# Shaping a Minibinder Against a Ferredoxin

A tryptophan on one of its helices is a distinctive landmark of the binding site on this target, a ferredoxin from Pseudomonadota. Cysteine-rich loops form another part of the same site. All structures and changes in binding described here were computed, and none was checked by experiment.

Target sequence: MIELIYHDLCSGCGKCVEVCPTNALQLDAQAKPRIGDQQACQTCFMCELYCTSDALYVDPDCEQARHPDPDVVRNAGLLGQYRRDSGWDEWATDPTHSNQHWRMDGIFALARGLAETPSTPTDIQ

Starting minibinder, 85 residues: GHHLKSENALPALRFKLRELRSPAKRGRKKTAKEILRNMRKLLKTLKKSEYEEEGKAILREGIEIIAEAFGDKKPPEEYKDVLDN

Co-folded model of the target and the binder:
């Protein structure tokens, strides 16, 4: 579900609210995005994909709020990584090479505080 | 939730199907099933819209990918309910 909005990074373009399939994201009285109903989030990541300011973080858990530490997510360079590894926009021309969503498992584990810096080979090949 | 955004749910559902192929191919069963669960949730926003039948076809393809990758022969009952009505 949608977990974080970084208001200092947000341009206020409202694109994330426009593309959201529900009312999980809403505009406030100043036309800025807010998490209006987290439980309505469909965990589709469309808001991240359309956020060119890399101001949003979504966790793939669609049932439970994860409450990731905002400073951990920012300082680990996790913002915008889903958009890049999805091959969004200019990367869509080669979906075989641009579609690397399986790499996000380590990123989500790191944001949840469940994994250390990867130094072990992947044993699930 | 509101039906005013049904046109946003169909592109999101198509993207989830594309996303599903990578972890299914890589043997990431928990991740692949999590994506399929998200697809089921998205399909509910398409119910009684002009996009419902296309949404169902996309979810059926996701179920087939999981079954092929992990040997699951039947969809869970929760998926049958969304697809039948």
């Amino acid at each position: 579900m949608i977990e974080l909005i970084y208001h200092d990074l947000c341009s206020g373009c409202g694109k994330c609210v426009e593309v959201c399939p529900t009312n999980a994201l809403q505009l406030d009285a100043q036309a800025k995005p807010r998490i209006g109903d987290q439980q309505a989030c469909q965990t589709c990541f469309m808001c991240e994909l359309y956020c060119t300011s890399d101001a949003l973080y979504v966790d793939p858990d669609c049932e439970q709020a994860r409450h990731p530490d905002p400073d951990v997510v920012r300082n680990a360079g996790l913002l915008g990584q889903y958009r890049r590894d999805s091959g969004w926009d200019e990367w869509a021309t080669d979906p075989t090479h641009s579609n690397q969503h399986w790499r996000m498992d380590g990123i989500f584990a790191l944001a949840r505080g469940l994994a250390e810096t990867p130094s072990t080979p992947t044993d699930i090949q | 939730g509101h039906h005013l955004k049904s046109e946003n749910a169909l592109p999101a559902l198509r993207f989830k199907l594309r996303e599903l192929r990578s972890p299914a191919k890589r043997g990431r069963k928990k991740t692949a099933k999590e994506i399929l669960r998200n697809m089921r949730k998205l399909l509910k926003t398409l119910k009684k819209s002009e996009y419902e039948e296309e949404g169902k076809a996309i979810l059926r393809e996701g179920i087939e990918i999981i079954a092929e990758a992990f040997g699951d022969k039947k969809p869970p009952e929760e998926y049958k309910d969304v697809l039948d009505n």

That tryptophan, the target's Trp102, met the end of binder helix 1, while helix 2 reached across to the target loop around Gln42. Each mutant carried two binder mutations and was compared with the parent, the best design up to that point.

## Helix 1 and its neighbors

The N8M, K41F mutant was much less likely to bind, by the model. Binder Asn8 had hydrogen-bonded to the backbone of target Glu18 and Cys20, and Lys41 on helix 2 to that of target Cys41. Neither new side chain can make comparable bonds, a plausible reason why no reliable pose emerged. The starting design remained the parent.

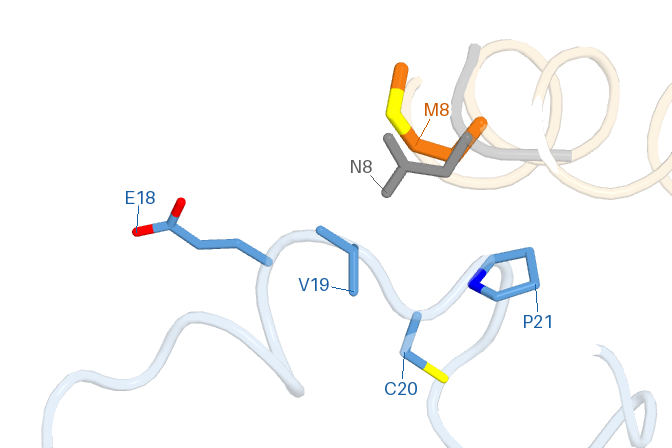
N8M overlaid on the parent's pose near target Glu18, Val19, Cys20 and Pro21, with the old side chain gray, the new one orange and target residues blue. Each close-up shows one of several predicted models, with close polar atoms joined by dashes; only those that persist from model to model count as bonds in the text.

With A12L and F15R, predicted binding also became far less likely. Binder Ala12 had rested against target Cys44 and Met46, and Phe15 among target Leu49, Tyr82, Trp88 and His101. The mutant could not be placed with confidence. Leucine may have been too large, or arginine's charge ill suited to a largely nonpolar patch.

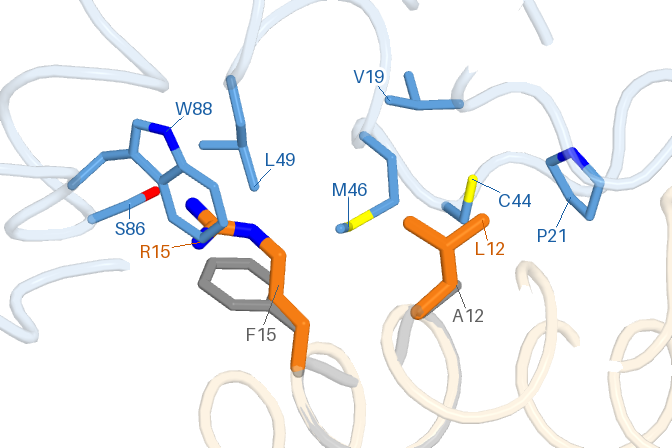
F15R and A12L overlaid on the parent's pose near target Cys44, Met46, Leu49 and Trp88.

E19I with R28F lowered the modelled likelihood of binding. Binder Glu19 had hydrogen-bonded to target Tyr82, and Arg28, in the loop after helix 1, had formed a salt bridge with target Asp105. Hydrophobic replacements could supply neither interaction, and the pose became uncertain.

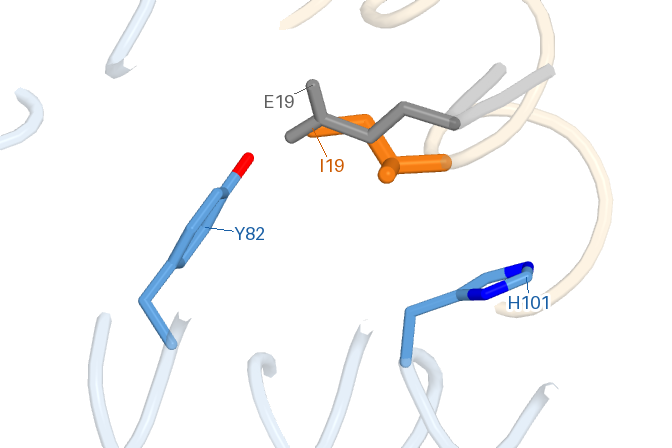
E19I beside target Tyr82 and His101.

R26H and T45V produced a mutant more likely to bind, by the model, and it became the parent. Binder His26 lay against target Trp102, as arginine had. On helix 2, Thr45 had only grazed target Thr22 and Gln42, whereas valine, similar in shape but nonpolar, settled against Gln42. Binder Ser22 and Asn38 also gained hydrogen bonds to the target backbone. Either mutation could have been responsible.

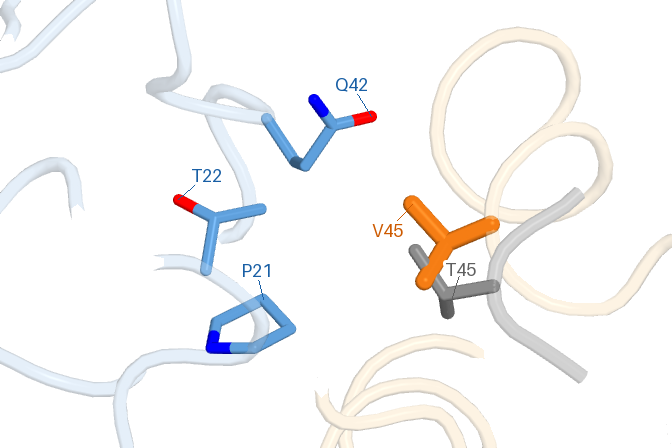
T45V beside target Pro21, Thr22 and Gln42.

The model rated A12Q with S22K much less likely to bind. Binder Ala12 had fitted against target Cys44 and Met46, and Ser22 had bonded to the backbone of target Asn99. Both small residues gave way to long ones, so crowding may explain the lack of a dependable pose.

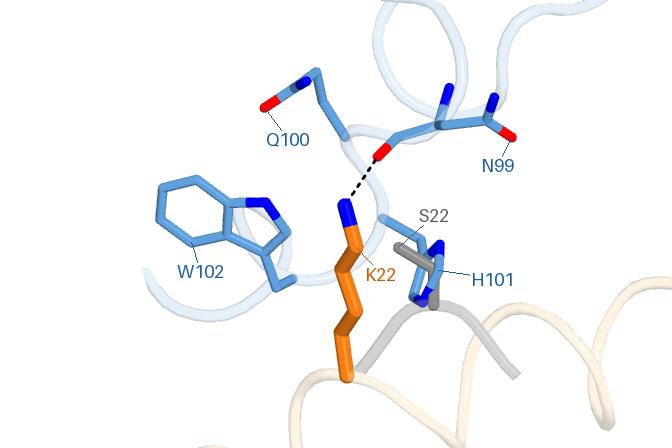
S22K near target Asn99, Gln100, His101 and Trp102.

N8D with F15M likewise made binding far less likely in the prediction and left no credible pose. Aspartate resembles asparagine in shape but lacks the amide hydrogens that binder Asn8 could donate to target Glu18 and Cys20. Methionine remains hydrophobic but lacks the flat ring that Phe15 had set against target Leu49, Tyr82 and Trp88. Either loss might have sufficed.

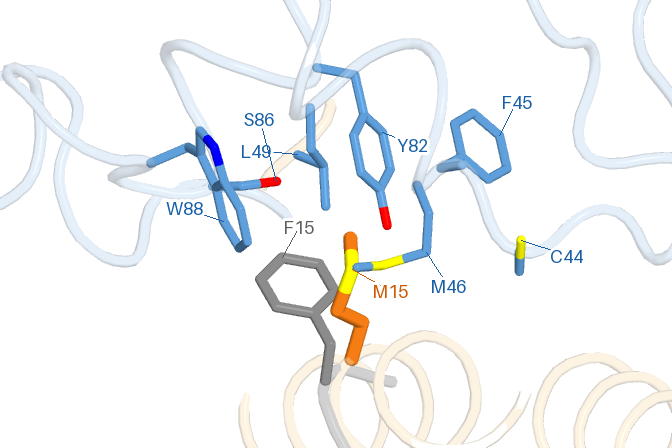
F15M overlaid on the parent's pose near target Leu49, Tyr82 and Trp88.

The F15Y, P23L mutant was more likely to bind, by the model, and took over as parent. Binder Tyr15 kept a ring against target Leu49 and Trp88, traded contact with Tyr82 for His101, and hydrogen-bonded to target Ser86 and His101. Pro23 had touched target His101 and Trp102, while leucine reached Trp102 and Met104. Replacing proline may also have steadied helix 1, since leucine has the backbone amide hydrogen that proline lacks.

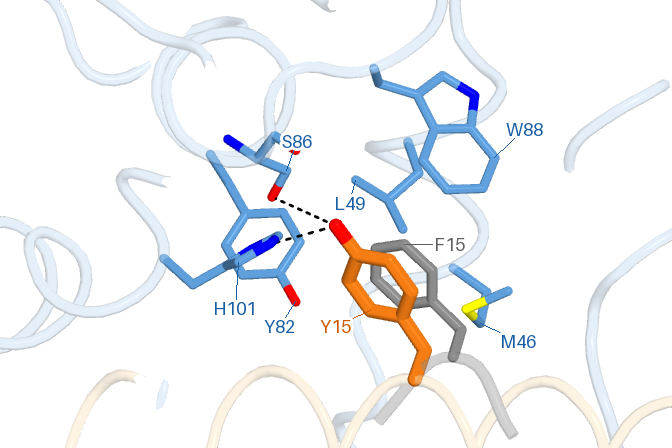
F15Y among target Leu49, Tyr82, Ser86, Trp88 and His101.

## The target surface from Gln42 to Glu63

L42V together with V45L was less likely to bind, by the model. Binder Leu42 had covered target Gln42 and Cys44, but the shorter valine scarcely reached Gln42. Leu45 added target Pro21 and Thr22 to the Gln42 contact at its position. That wider reach apparently did not make up for the loss at 42, and the parent was kept.

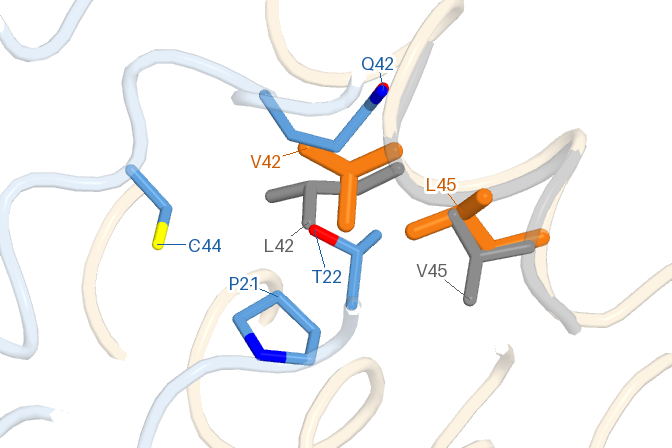
V45L and L42V beside target Pro21, Thr22, Gln42 and Cys44.

Binding was also predicted to be less likely after K16Q and R37K. Binder Lys16 had touched target Cys44 and bonded to its backbone, whereas glutamine bonded to the backbone of Thr43 instead. Lys37 preserved arginine's salt bridge with target Glu63 and added contact with Cys62. The change at 16 may have been the costlier one, although binder His3 also lost its hold on target Asn23.

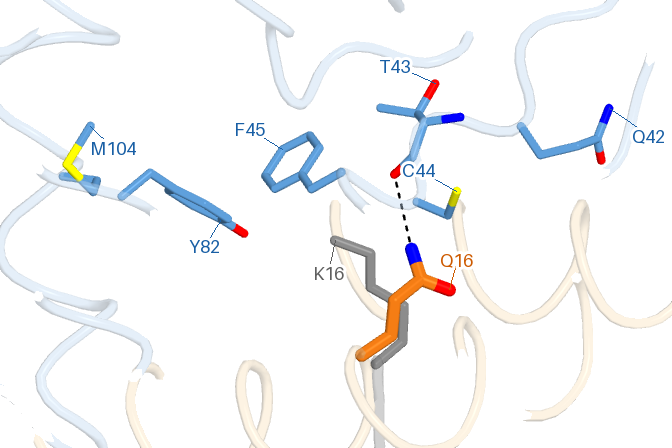
K16Q near target Thr43, Cys44 and Tyr82.

R28K and N38I raised the modelled likelihood of binding, and both were carried into a new parent. Binder Lys28 retained arginine's contact with target Trp102 and its salt bridge with Asp105. Asn38 had by then only brushed target Thr43 and Cys62, whereas isoleucine sat against both, suggesting that a branched hydrophobic residue filled this space better. Binder Lys30 and Glu34 gained contacts with target Arg112 and Phe108, respectively. The improvement came even though Tyr15 lost hydrogen bonds to target Ser86 and His101.

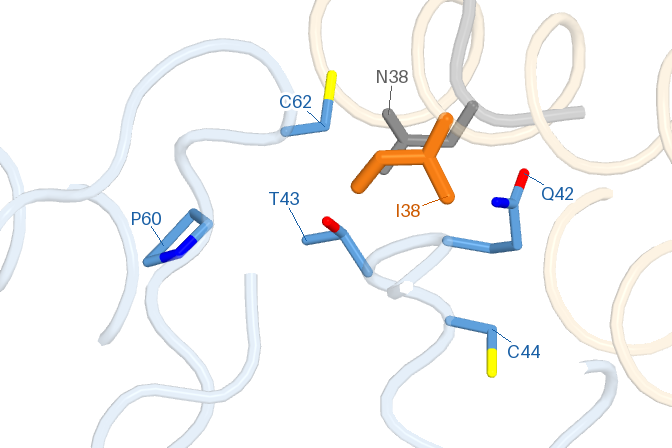
N38I near target Thr43, Pro60 and Cys62.

## The target helix from His101 to Arg112 and the rim of the site

For E19R with T31V, the model found binding much less likely. Binder Glu19 had bonded to target Tyr82, but arginine, longer and opposite in charge, bonded to the backbone of target Ser86. Val31 kept threonine's contacts with target Asp105 and Phe108 but had no hydroxyl to bond with Asp105. The binder shifted and Ala12 left target Cys44, suggesting that one or both original bonds had helped hold it in register.

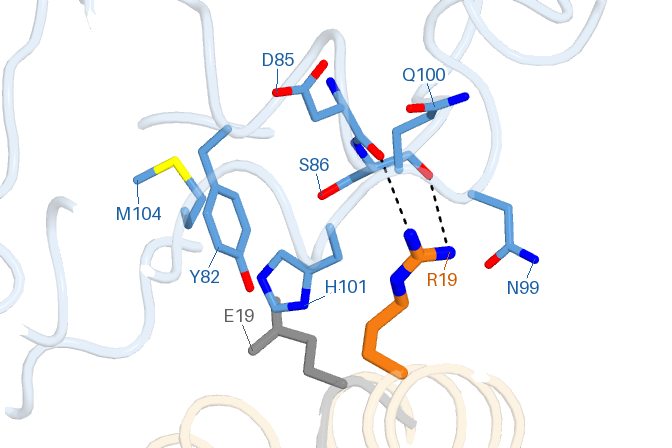
E19R near target Tyr82, Ser86, His101 and Met104.

The A12V, K30R mutant came out less likely to bind, by the model. Binder Val12 still touched target Cys44 and Met46, and Arg30, like lysine, placed a positive charge near target Arg112. These local contacts did not explain the decline. Some contacts were gained elsewhere, but binder His3 lost target Asn23 and Asn8 lost its bond to target Glu18, perhaps because the bulkier valine nudged that end of the binder.

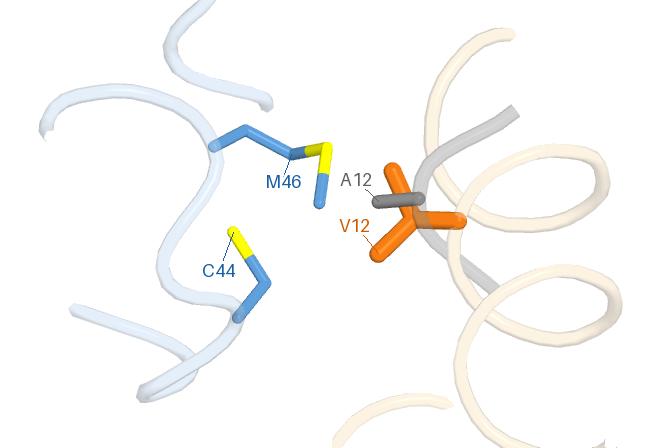
A12V against target Cys44 and Met46.

T31S and V45I left the predicted likelihood of binding about the same, so the parent stayed. Binder Ser31 kept the hydrogen bond to target Asp105 but lost threonine's contact with Phe108. Ile45 met target Gln42 as valine had. The hydroxyl at 31 thus seemed to matter more than the methyl group.

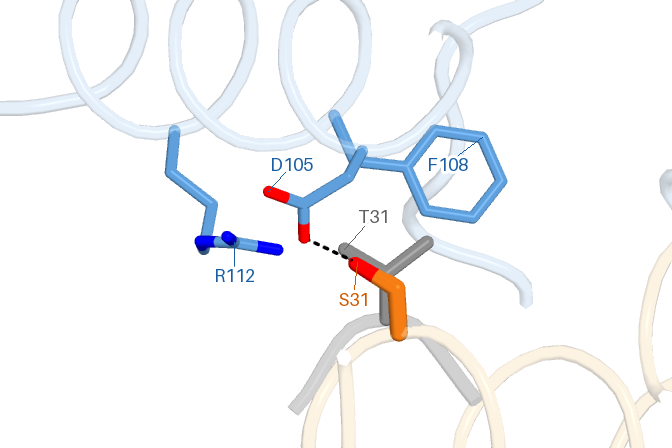
T31S near target Asp105, Phe108 and Arg112.

E34N with L42H gave a design far less likely to bind, by the model. Binder Glu34 had lain against target Phe108 and formed a salt bridge with Arg112, while the shorter, neutral asparagine only skimmed target Pro60. His42 found no lasting partner, whereas leucine had covered target Gln42 and Cys44. The pose moved, plausibly because helix 2 had lost both a charge pair and a hydrophobic support.

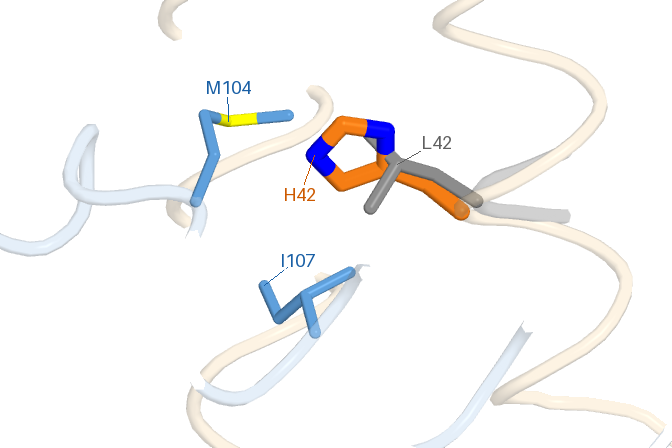
L42H near target Met104 and Ile107, with the parent overlaid on the mutant's pose.

A9Y and R18H sharply reduced the computed likelihood of binding, and the model found no pose it could trust. Binder Ala9 had been at the fringe of target Pro21, where a large tyrosine may not have fitted. Arg18 had leaned on target His101, a contact that the shorter histidine may have failed to keep.

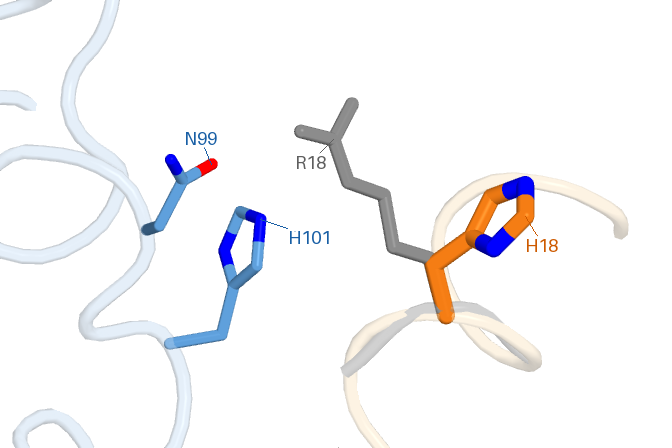
R18H overlaid on the parent's pose near target Asn99 and His101.

The R18Y, V45L mutant was about as likely to bind as the parent, by the model, and did not replace it. Binder Tyr18 touched target His101 as arginine had, and Leu45 again extended beyond target Gln42 to Pro21 and Thr22. Tyr15 regained a bond to target His101, while binder His2 and His3 lost contacts with target Asp37 and Asn23. Leucine's tolerance at 45 here pointed toward L42V as the source of the earlier decline, without proving it.

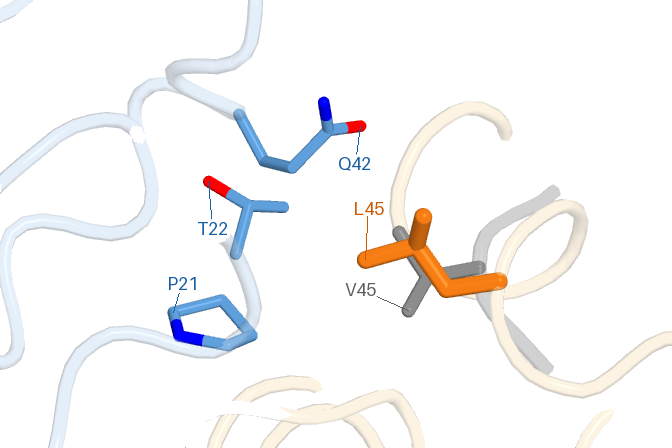
V45L beside target Pro21, Thr22 and Gln42.

## The whole interface

The best design carried F15Y, P23L, R26H, R28K, N38I and T45V. By the model, it was far more likely to bind than the starting design, and its interface was predicted with confidence.

Final sequence: GHHLKSENALPALRYKLRELRSLAKHGKKKTAKEILRIMRKLLKVLKKSEYEEEGKAILREGIEIIAEAFGDKKPPEEYKDVLDN

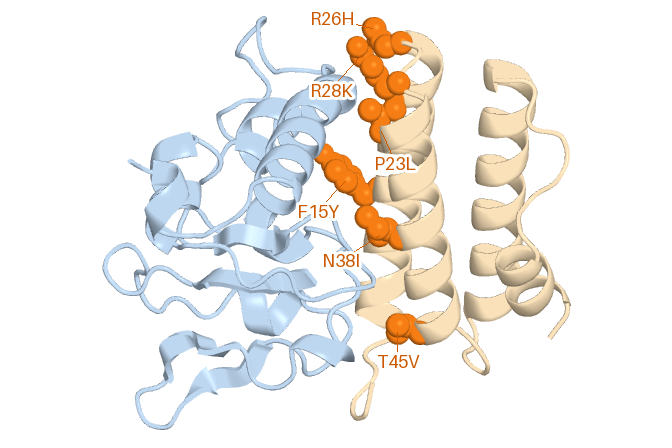
The final complex, with the target pale blue, the binder pale orange and side chains that differ from the start shown as orange spheres.

Because mutations came in pairs, the preference at any one position remained an inference. On helix 1, the predictions favored an amide at 8 for the target backbone at Glu18 and Cys20, a small residue at 12 against Cys44 and Met46, and an aromatic ring at 15 beside Leu49 and Trp88. They also favored lysine at 16 for target Cys44, glutamate at 19 for Tyr82, and leucine at 23 and histidine at 26 around Trp102.

Beyond that helix, the favored binder had a positive charge at 28 and a hydroxyl at 31 for target Asp105, and glutamate at 34 for Arg112. Hydrophobic residues suited the target loops, with isoleucine at 38, leucine at 42, and valine, isoleucine or leucine at 45. The predictions weighed against enlarging binder positions 9, 12 or 22, removing the ring at 15, putting a shorter or polar residue at 42, and giving up the polar groups that paired with the target at 8, 19, 28, 31 and 34.